Designing a minibinder against a Bacillota phosphate acyltransferase

A phenylalanine, flanked by other greasy side chains and a lysine, marks the largely helical site targeted here on a phosphate acyltransferase from Bacillota. The binder is a helical protein of 94 residues. Every structure is a computer model, and every effect on binding is predicted from those models rather than measured.

Target sequence: MIILVDAMGGDNAPEAIVNGCLDAVSEADGFEILLIGDEGKIREILNKRSYDTSRIKIHHASEVITVEDTPTKAIKTKKDSSMVVGFKLLKEKKGDIFLSCGNSGALMTGALFILGRIKGVDRPAIGAIVPTKAGKGLIIDAGLNTVCKPVNYQQFGIMGSIYMKEMLGIENPKVGLLNIGAEVGKGNETLKQAYSLLSESNINFVGNVEGNDVALGKVDVVVCDGFTGNVLLKFYEGAGSYFYNLIKGIMLKNLKTKMAALMLKKDMKVLKKIMDADENGGAPILGVDGLVFKSHGSSNARTVKNVIIKASKFAETKALDKIRQEFVNMEVEDIEQDL

Starting binder: SDREEKAKRMGKLFIEFFDEFKKNADKLRKNPEKRDELMRILDEMEKEVRKFSRKLDDDDDDDDDDEDKSIEYTDKIEELLNRMIDILEEVEEE

Here is the predicted structure of the unmutated complex.
């Protein structure tokens, strides 16, 4: 398996990206990495560490799409950028998945213009995993589609269900529509129509859910528009980090509580890992015709390592093929009804 | 006590923000200027959260320095939450 990595994208690139790749191959097996970017800069970092040269290779790219670049213009004009080269290599099947911490708009634009949408998908979506009381949940869409049509919500539910089954092994994922109330008929007209479409879909749609239901883990997939999903994700991460720090502060305030914290040190590390946004980093772009993984622009080496290992697991799944098949089936059924 | 009071205030602010957001999301979606401003504040908050989370990873034994920085972090997050709530209340009144 070959993971294509944009070495030049992100606030801490290339150093954090290259060191994250080195850490990933040191910790896990089953994949090779192709680093895409300025070969000289990448080698300078690699030469500081000992590594298996059969597992990390370089593909030179002379340009970088920056966070200040206009996505559409940059994708069209910076043809030797690490991001555009990465998408082209993925389309040519010279890698199994493409990962970038770079300009998120450009990553989405490149996915759409170079890979294209899966036939039958109206809008692609970003999935984000969050910890819940029941384990893990998926928020979809988590930042791409500010305004959605009813069919977009339906397709997010279908794609999210497939992703949770293939990635996390949840046999019949519970899908909920984020709404202001649990009753049938709640929300604006678009959400009412989305509810109906989801109800008619071949998924385990369990109805409307509210914001607190997400944290309680009442569903495995939470369907929403990308604006709401992005707000929910950032709120969830902020609250989690704050409460973890509060617990740590309480446990360290005097000698007695410090002794208790030492006795619970392993348990506190497990809690931190559950609540740590960097451990839950890495988000697939679903609905494009290739495996694309997005990481946060502020990713450090530890985040990059974790996202690479998640990307290797995602590339082993049949999620892309299952999404293709699901929307081909829907398209065939629609044609028959028209006749 | 002071730390406990700030924690209670912060918890109330997170709940208030979420409730106001749910109530006003549609109106905010239709107001590009205020929507973009809210998203900028969310991006700033995400940056602060990640910065603080990485600080917790260091396993640094100097807890006194960590307490002062924890207070500054809490005050910063509170400021950002209040600014976002103000935006939501302005949208509600329109």
């Amino acid at each position: 398996m070959i993971i294509l990595v944009d070495a030049m994208g992100g606030d801490n690139a290339p150093e954090a990206i290259v060191n994250g790749c080195l850490d990933a191959v040191s910790e896990a097996d089953g994949f090779e990495i192709l680093l895409i970017g300025d070969e000289g800069k990448i080698r300078e970092i690699l030469n500081k560490r000992s590594y298996d040269t059969s597992r990390i290779k370089i593909h030179h790219a002379s340009e970088v799409i920056t966070v200040e670049d206009t996505p559409t213009k940059a994708i069209k004009t910076k043809k030797d950028s690490s991001m555009v080269v990465g998408f082209k290599l993925l389309k040519e099947k010279k890698g199994d998945i493409f990962l970038s911490c770079g300009n998120s708009g450009a990553l989405m634009t490149g996915a759409l213009f170079i890979l294209g949408r899966i036939k039958g998908v109206d809008r692609p979506a970003i999935g984000a995993i969050v910890p819940t009381k029941a384990g893990k949940g998926l928020i979809i869409d988590a930042g791409l589609n500010t305004v959605c049509k009813p069919v977009n919500y339906q397709q997010f539910g279908i794609m999210g269900s497939i992703y949770m089954k293939e990635m996390l092994g949840i046999e019949n994922p519970k899908v909920g529509l984020l709404n202001i109330g649990a009753e049938v008929g709640k929300g604006n007209e678009t959400l009412k129509q989305a509810y109906s479409l989801l109800s008619e879909s071949n998924i385990n749609f369990v109805g409307n859910v509210e914001g607190n239901d997400v944290a309680l883990g009442k569903v495995d997939v939470v369907v929403c528009d990308g604006f709401t999903g992005n707000v929910l994700l950032k709120f969830y991460e902020g609250a989690g980090s704050y409460f973890y720090n509060l617990i740590k502060g309480i446990m360290l305030k005097n000698l007695k509580t410090k002794m208790a914290a030492l006795m619970l040190k392993k348990d506190m590390k497990v809690l931190k890992k559950i609540m740590d946004a960097d451990e839950n980093g890495g988000a697939p772009i679903l609905g494009v015709d290739g495996l694309v993984f997005k990481s946060h622009g502020s990713s450090n080496a530890r985040t990059v390592k974790n996202v690479i290992i998640k990307a290797s697991k995602f590339a082993e799944t049949k999620a892309l093929d299952k999404i293709r098949q699901e929307f081909v089936n829907m398209e065939v059924e629609d044609i028959e009804q028209d006749l | 006590s002071d730390r406990e009071e700030k924690a209670k205030r912060m918890g109330k602010l997170f709940i208030e923000f979420f409730d106001e957001f749910k109530k006003n999301a549609d109106k905010l979606r239709k107001n590009p200027e205020k929507r973009d401003e809210l998203m900028r504040i969310l991006d700033e908050m995400e940056k602060e959260v990640r910065k603080f989370s990485r600080k917790l990873d260091d396993d640094d034994d100097d807890d006194d320095d960590d307490e002062d920085k924890s207070i500054e972090y809490t005050d910063k997050i509170e400021e950002l939450l209040n600014r976002m709530i103000d935006i939501l209340e302005e949208v509600e009144e329109e």

The binder's first helix lies against the target's Phe227, Val231, Phe235 and Tyr242, while its second presents charged residues to Lys234 and Asp278. Below, residues numbered under 100 are the binder's and the rest are the target's. Each trial mutates the working design, the best so far, and is compared with it.

1. What do Phe14→Thr in the first helix and Ser53→Ala in the second do? Predicted binding is weaker. Phe14 originally rests on the target's Phe235, Ala239 and Tyr242, and Ser53 hydrogen-bonds to Asp276. The variant cannot be placed reliably, so its contacts are unknown. Threonine is probably too small to cover that aromatic patch, though alanine also gives up a hydroxyl. The starting design stays.

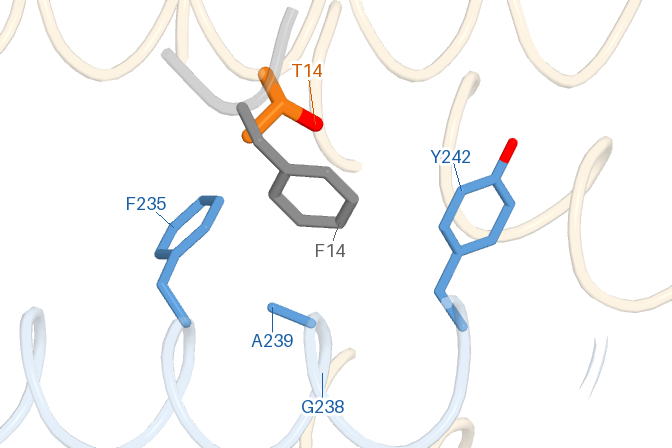
Phe14→Thr near Phe235, Ala239 and Tyr242, with the old side chain gray, the new one orange and target residues blue. Each close-up shows one of several predicted models, with close polar atoms joined by dashes; the text counts only contacts that most of the models share.

2. How does Phe21→Ser fare alongside Arg50→Lys? The pair is predicted to be strongly deleterious. Phe21, in the first helix, covers the target's Phe227, Thr228 and Val231. Arg50, in the second, forms a salt bridge with Asp278 and a hydrogen bond with His296. No trustworthy binding mode emerges. Lysine keeps the charge, so losing the ring is the likelier cause, and neither mutation is kept.

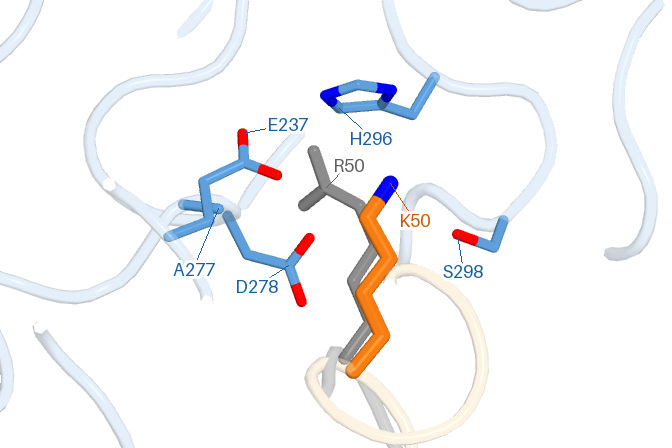
Arg50→Lys among the target's Glu237, Asp278, His296 and Ser298.

3. What follows from Met10→Pro, Lys22→Arg and Leu28→Gln in the first helix, plus Arg50→Gln? The variant is predicted to bind much worse. Met10 and Leu28 normally touch the target's Tyr242 and Phe227, and Lys22 pairs with Glu210. The new arrangement is uncertain. Proline tends to break helices, and the glutamines remove a greasy side chain and a charge, so there are several plausible causes. All are dropped.

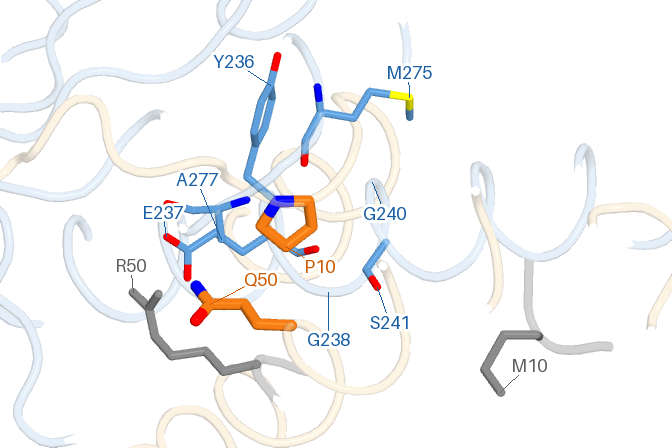
Arg50→Gln and Met10→Pro, overlaid on the earlier design's pose, with the target's Tyr236, Glu237, Ser241 and Met275.

4. What about Phe21→Leu, Lys22→Arg, Asp26→Ala and Arg50→Leu? Together they are predicted to weaken binding greatly, and the modelled complex is again unreliable. Leucine is hydrophobic but may not fill the space of the Phe21 ring. The side chains that bond with the target's Asn188 (Asp26) and Asp278 (Arg50) also go, so the blame cannot be assigned. The working design is unchanged.

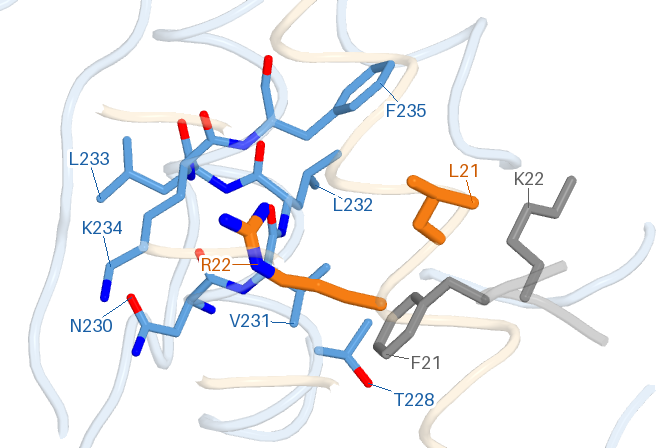
Phe21→Leu and Lys22→Arg, superimposed on the earlier design's pose, near the target's Thr228, Val231, Leu232 and Phe235.

5. What happens with Phe21→Tyr and Arg35→Leu? This variant underperforms badly in silico and is set aside. Arg35, in the second helix, lies against the target's Thr146 and Phe227, beside the patch Phe21 covers. No dependable pose shows the replacements' contacts. Tyrosine's hydroxyl may fit poorly in a snug, greasy site, but losing Arg35 could matter too.

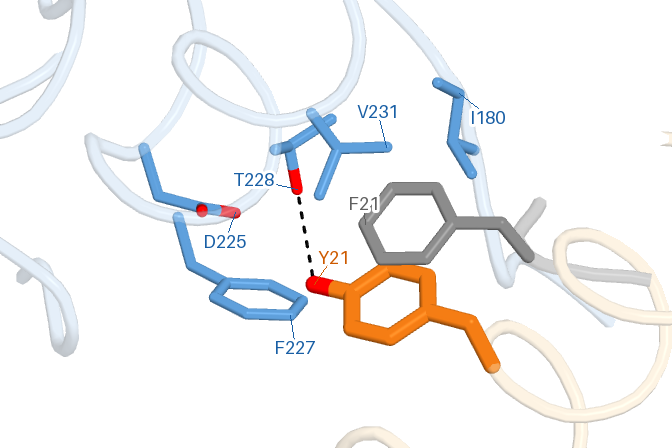
Phe21→Tyr beside the target's Phe227, Thr228 and Val231.

6. How do Glu46→Leu in the second helix and Asp65→Ile in the following loop affect the design? Predicted binding is much stronger. Glu46 has a salt bridge to the target's Lys234 and a hydrogen bond to His296, but sits close to the like-charged Glu237. Leucine instead nestles against Lys234 and Glu237, and Arg50 now pairs with Glu237, although Asp26 loses its bond to Asn188. Relief of repulsion is a plausible explanation. Position 65 makes no lasting contact either way, yet an indirect contribution is possible. Both mutations enter the working design.

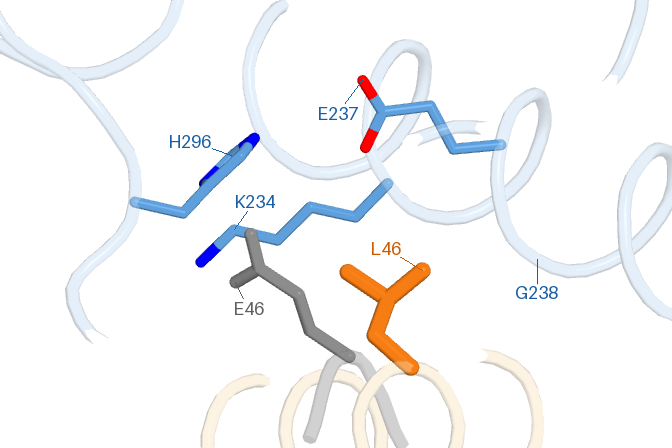
Glu46→Leu next to the target's Lys234, Glu237 and His296.

7. What is the effect of Phe14→Tyr with Val49→Ile? The combination is predicted to be deleterious. Tyr14 retains the target's Phe235 and Ala239 but loses Tyr242 and Phe243. In the second helix, Ile49 keeps valine's contacts and adds Gly238, while the third helix loses the hydrogen bond from Thr74 to Tyr242. The added hydroxyl or bulk may disturb the fit around Tyr242. Neither is retained.

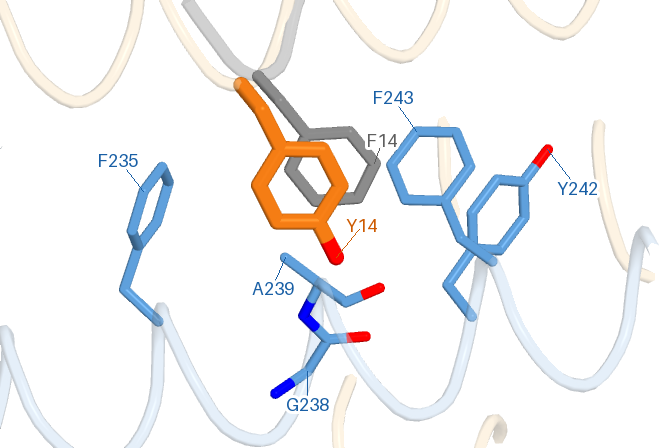
Phe14→Tyr facing the target's Phe235, Ala239, Tyr242 and Phe243.

8. What comes of Val49→Asn and, in the loop, Asp64→Phe? They are predicted to strengthen binding. Val49 leans on the target's Ser241 and Tyr242; asparagine stays against Ser241 and hydrogen-bonds to the backbone of Gly238, which has no side chain to shield it. Phe64 trades a salt bridge with Lys258 for broad packing on Lys253, Asn254, Leu255 and Lys258, where lysine's hydrocarbon stem can suit a ring. Either could supply the gain, and both are carried forward.

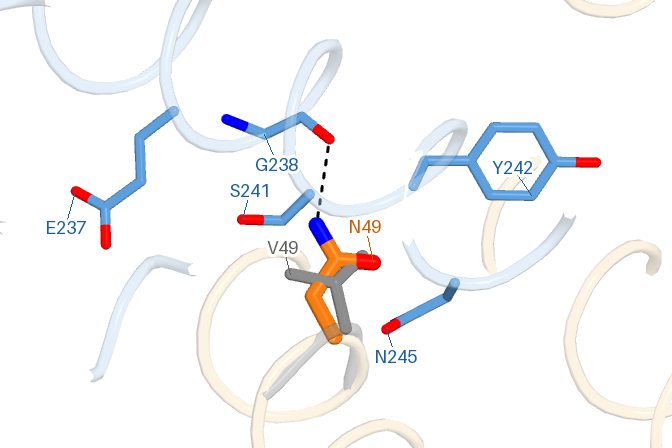
Val49→Asn near the target's Gly238, Ser241, Tyr242 and Asn245.

9. How does the design respond to Phe21→Glu with Met45→Leu, Arg54→Tyr and Leu56→Ala in the second helix? It is predicted to bind far worse. Glu21 touches only the target's Val231, leaving Phe227 and Thr228 and putting a charge on a greasy surface. Leu45 meets Gly238 as methionine does. Tyr54 reduces the Asp278 salt bridge to a hydrogen bond, and Ala56 scarcely reaches Lys248 and Leu252, which leucine covers. Lost packing at 21 and 56 probably contributes, and the set is discarded.

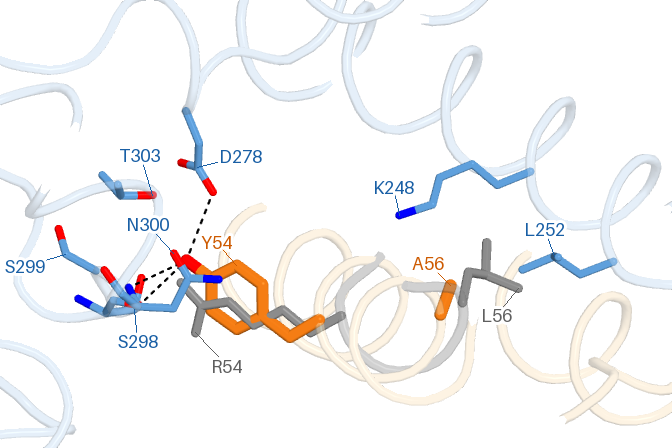
Arg54→Tyr and Leu56→Ala with the target's Lys248, Leu252, Asp278 and Asn300.

10. What do Leu28→Met, Leu56→Ile, Asp62→Glu and Glu67→Gln bring? The set is predicted to be about neutral. Met28 still rests on the target's Phe227, and Ile56 on Asn245, Lys248 and Leu252. In the loop, Glu62 gains a backbone hydrogen bond with Lys258, while Gln67 in the third helix touches Lys253 without the former salt bridge. These conservative swaps may be harmless or may cancel out. The working design stands.

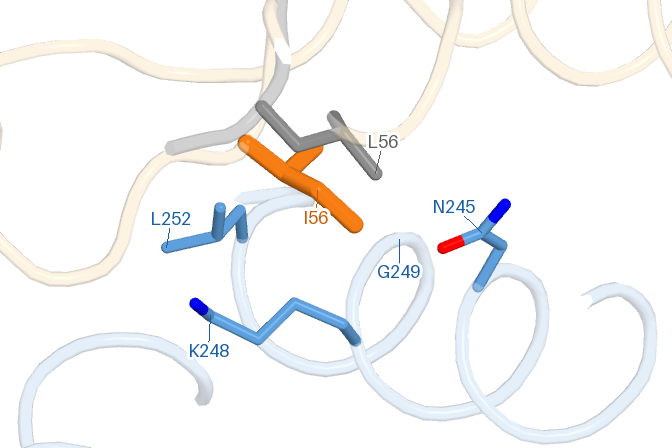
Leu56→Ile against the target's Asn245, Lys248 and Leu252.

11. Where do Phe14→Val and Asn49→Tyr lead? Predicted binding is far weaker. Val14 keeps only the target's Phe235, giving up Gly238, Ala239, Tyr242 and Phe243. Tyr49 lies on Gly238 and Ser241 but loses the hydrogen bonds to Gly238 and Asn245. A cavity at one position and crowding at the other would explain the result, and neither mutation survives.

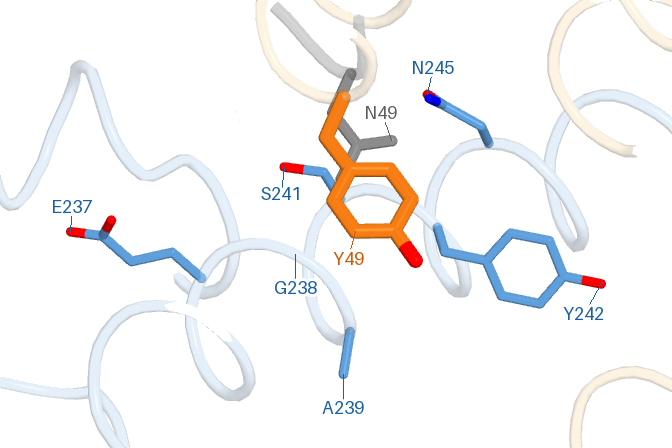
Asn49→Tyr beside the target's Gly238, Ser241 and Asn245.

12. How do Ala7→Met, Phe18→Ile and Lys22→Met in the first helix perform with Met45→Phe? The variant outperforms the working design in silico. Met7 reaches the target's Leu246, whereas alanine only grazes Phe243. Ile18 keeps Gly211 and Phe235 and exchanges Leu232 for Asn212 and Tyr236, while Phe21 takes up Leu232. Lys22 has no stable partner by now, but methionine settles on Leu178, Gly211 and Thr228. Phe45 adds Phe235 to its Gly238 contact. Wider hydrophobic coverage probably helps, though no single mutation can be credited. All four are adopted.

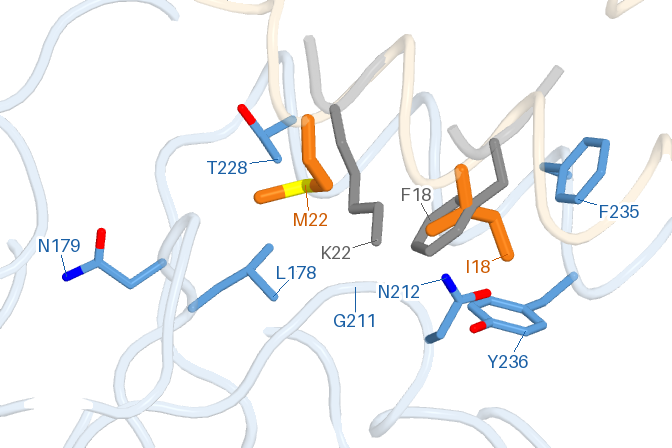
Phe18→Ile and Lys22→Met among the target's Leu178, Gly211, Asn212, Thr228, Phe235 and Tyr236.

13. What changes with Ser53→Gly and, in the third helix, Ser70→Leu? Predicted binding is essentially unchanged. Position 53 now only brushes the target's Asn245, with or without a side chain. Ser70 has no steady contact, and leucine merely skims Gly249 and Ile250. Both positions seem peripheral in this pose, and the serines stay.

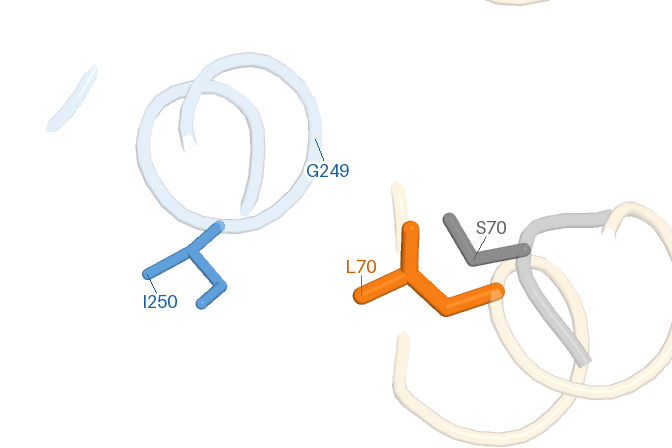
Ser70→Leu near the target's Gly249 and Ile250.

14. What results from Asp43→Glu, Arg50→Tyr, Phe64→Thr and Tyr73→Lys? The group is predicted to weaken binding. Glu43 preserves the salt bridge to the target's Lys234, and position 50 is now marginal with either residue. Thr64 gives up the ring's packing from Leu252 to Leu255 and hardly meets Lys258. In the third helix, Lys73 loses tyrosine's contacts with Tyr242 and Asn245. The missing rings are the likeliest cause, and the mutations are rejected.

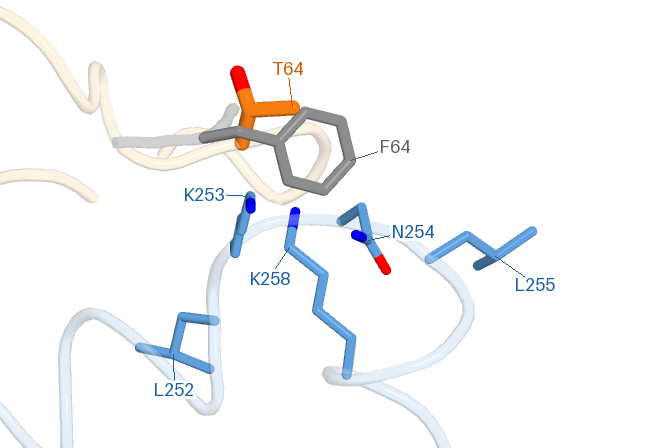
Phe64→Thr by the target's Leu252, Lys253, Asn254, Leu255 and Lys258.

The best design comes from trial 12 and includes the mutations of trials 6 and 8. It is predicted to bind far better than the start, with a confidently modelled interface in which Ile65 now also meets the target's Leu252.

Final binder: SDREEKMKRMGKLFIEFIDEFMKNADKLRKNPEKRDELMRILDEFLKENRKFSRKLDDDDDDDFIDEDKSIEYTDKIEELLNRMIDILEEVEEE

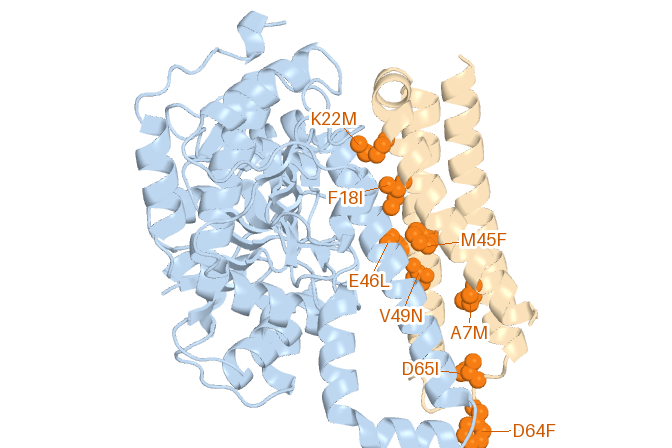
The final complex, with the target pale blue, the binder pale orange and side chains that differ from the start as orange spheres.

The predictions favor broad hydrophobic coverage of the target from Phe227 to Leu255. Phe21 suits the patch around Phe227 and Val231, and Phe14 the one around Phe235 and Tyr242. Every variant replacing either scores worse, even with tyrosine, although other mutations always come along. Around these, the models favor greasy side chains at 7, 18, 22, 45 and 56, and aromatic rings at 64 and 73. They prefer an uncharged leucine at 46, beside Glu237, and a small hydrogen-bonding residue at 49, near Gly238. Salt bridges from Arg29 to Asp225 and from Asp43 to Lys234 persist along the edge. The predictions argue against shrinking the central rings or making them polar, placing an acid beside Glu237, adding bulk at 49, or putting proline in the first helix.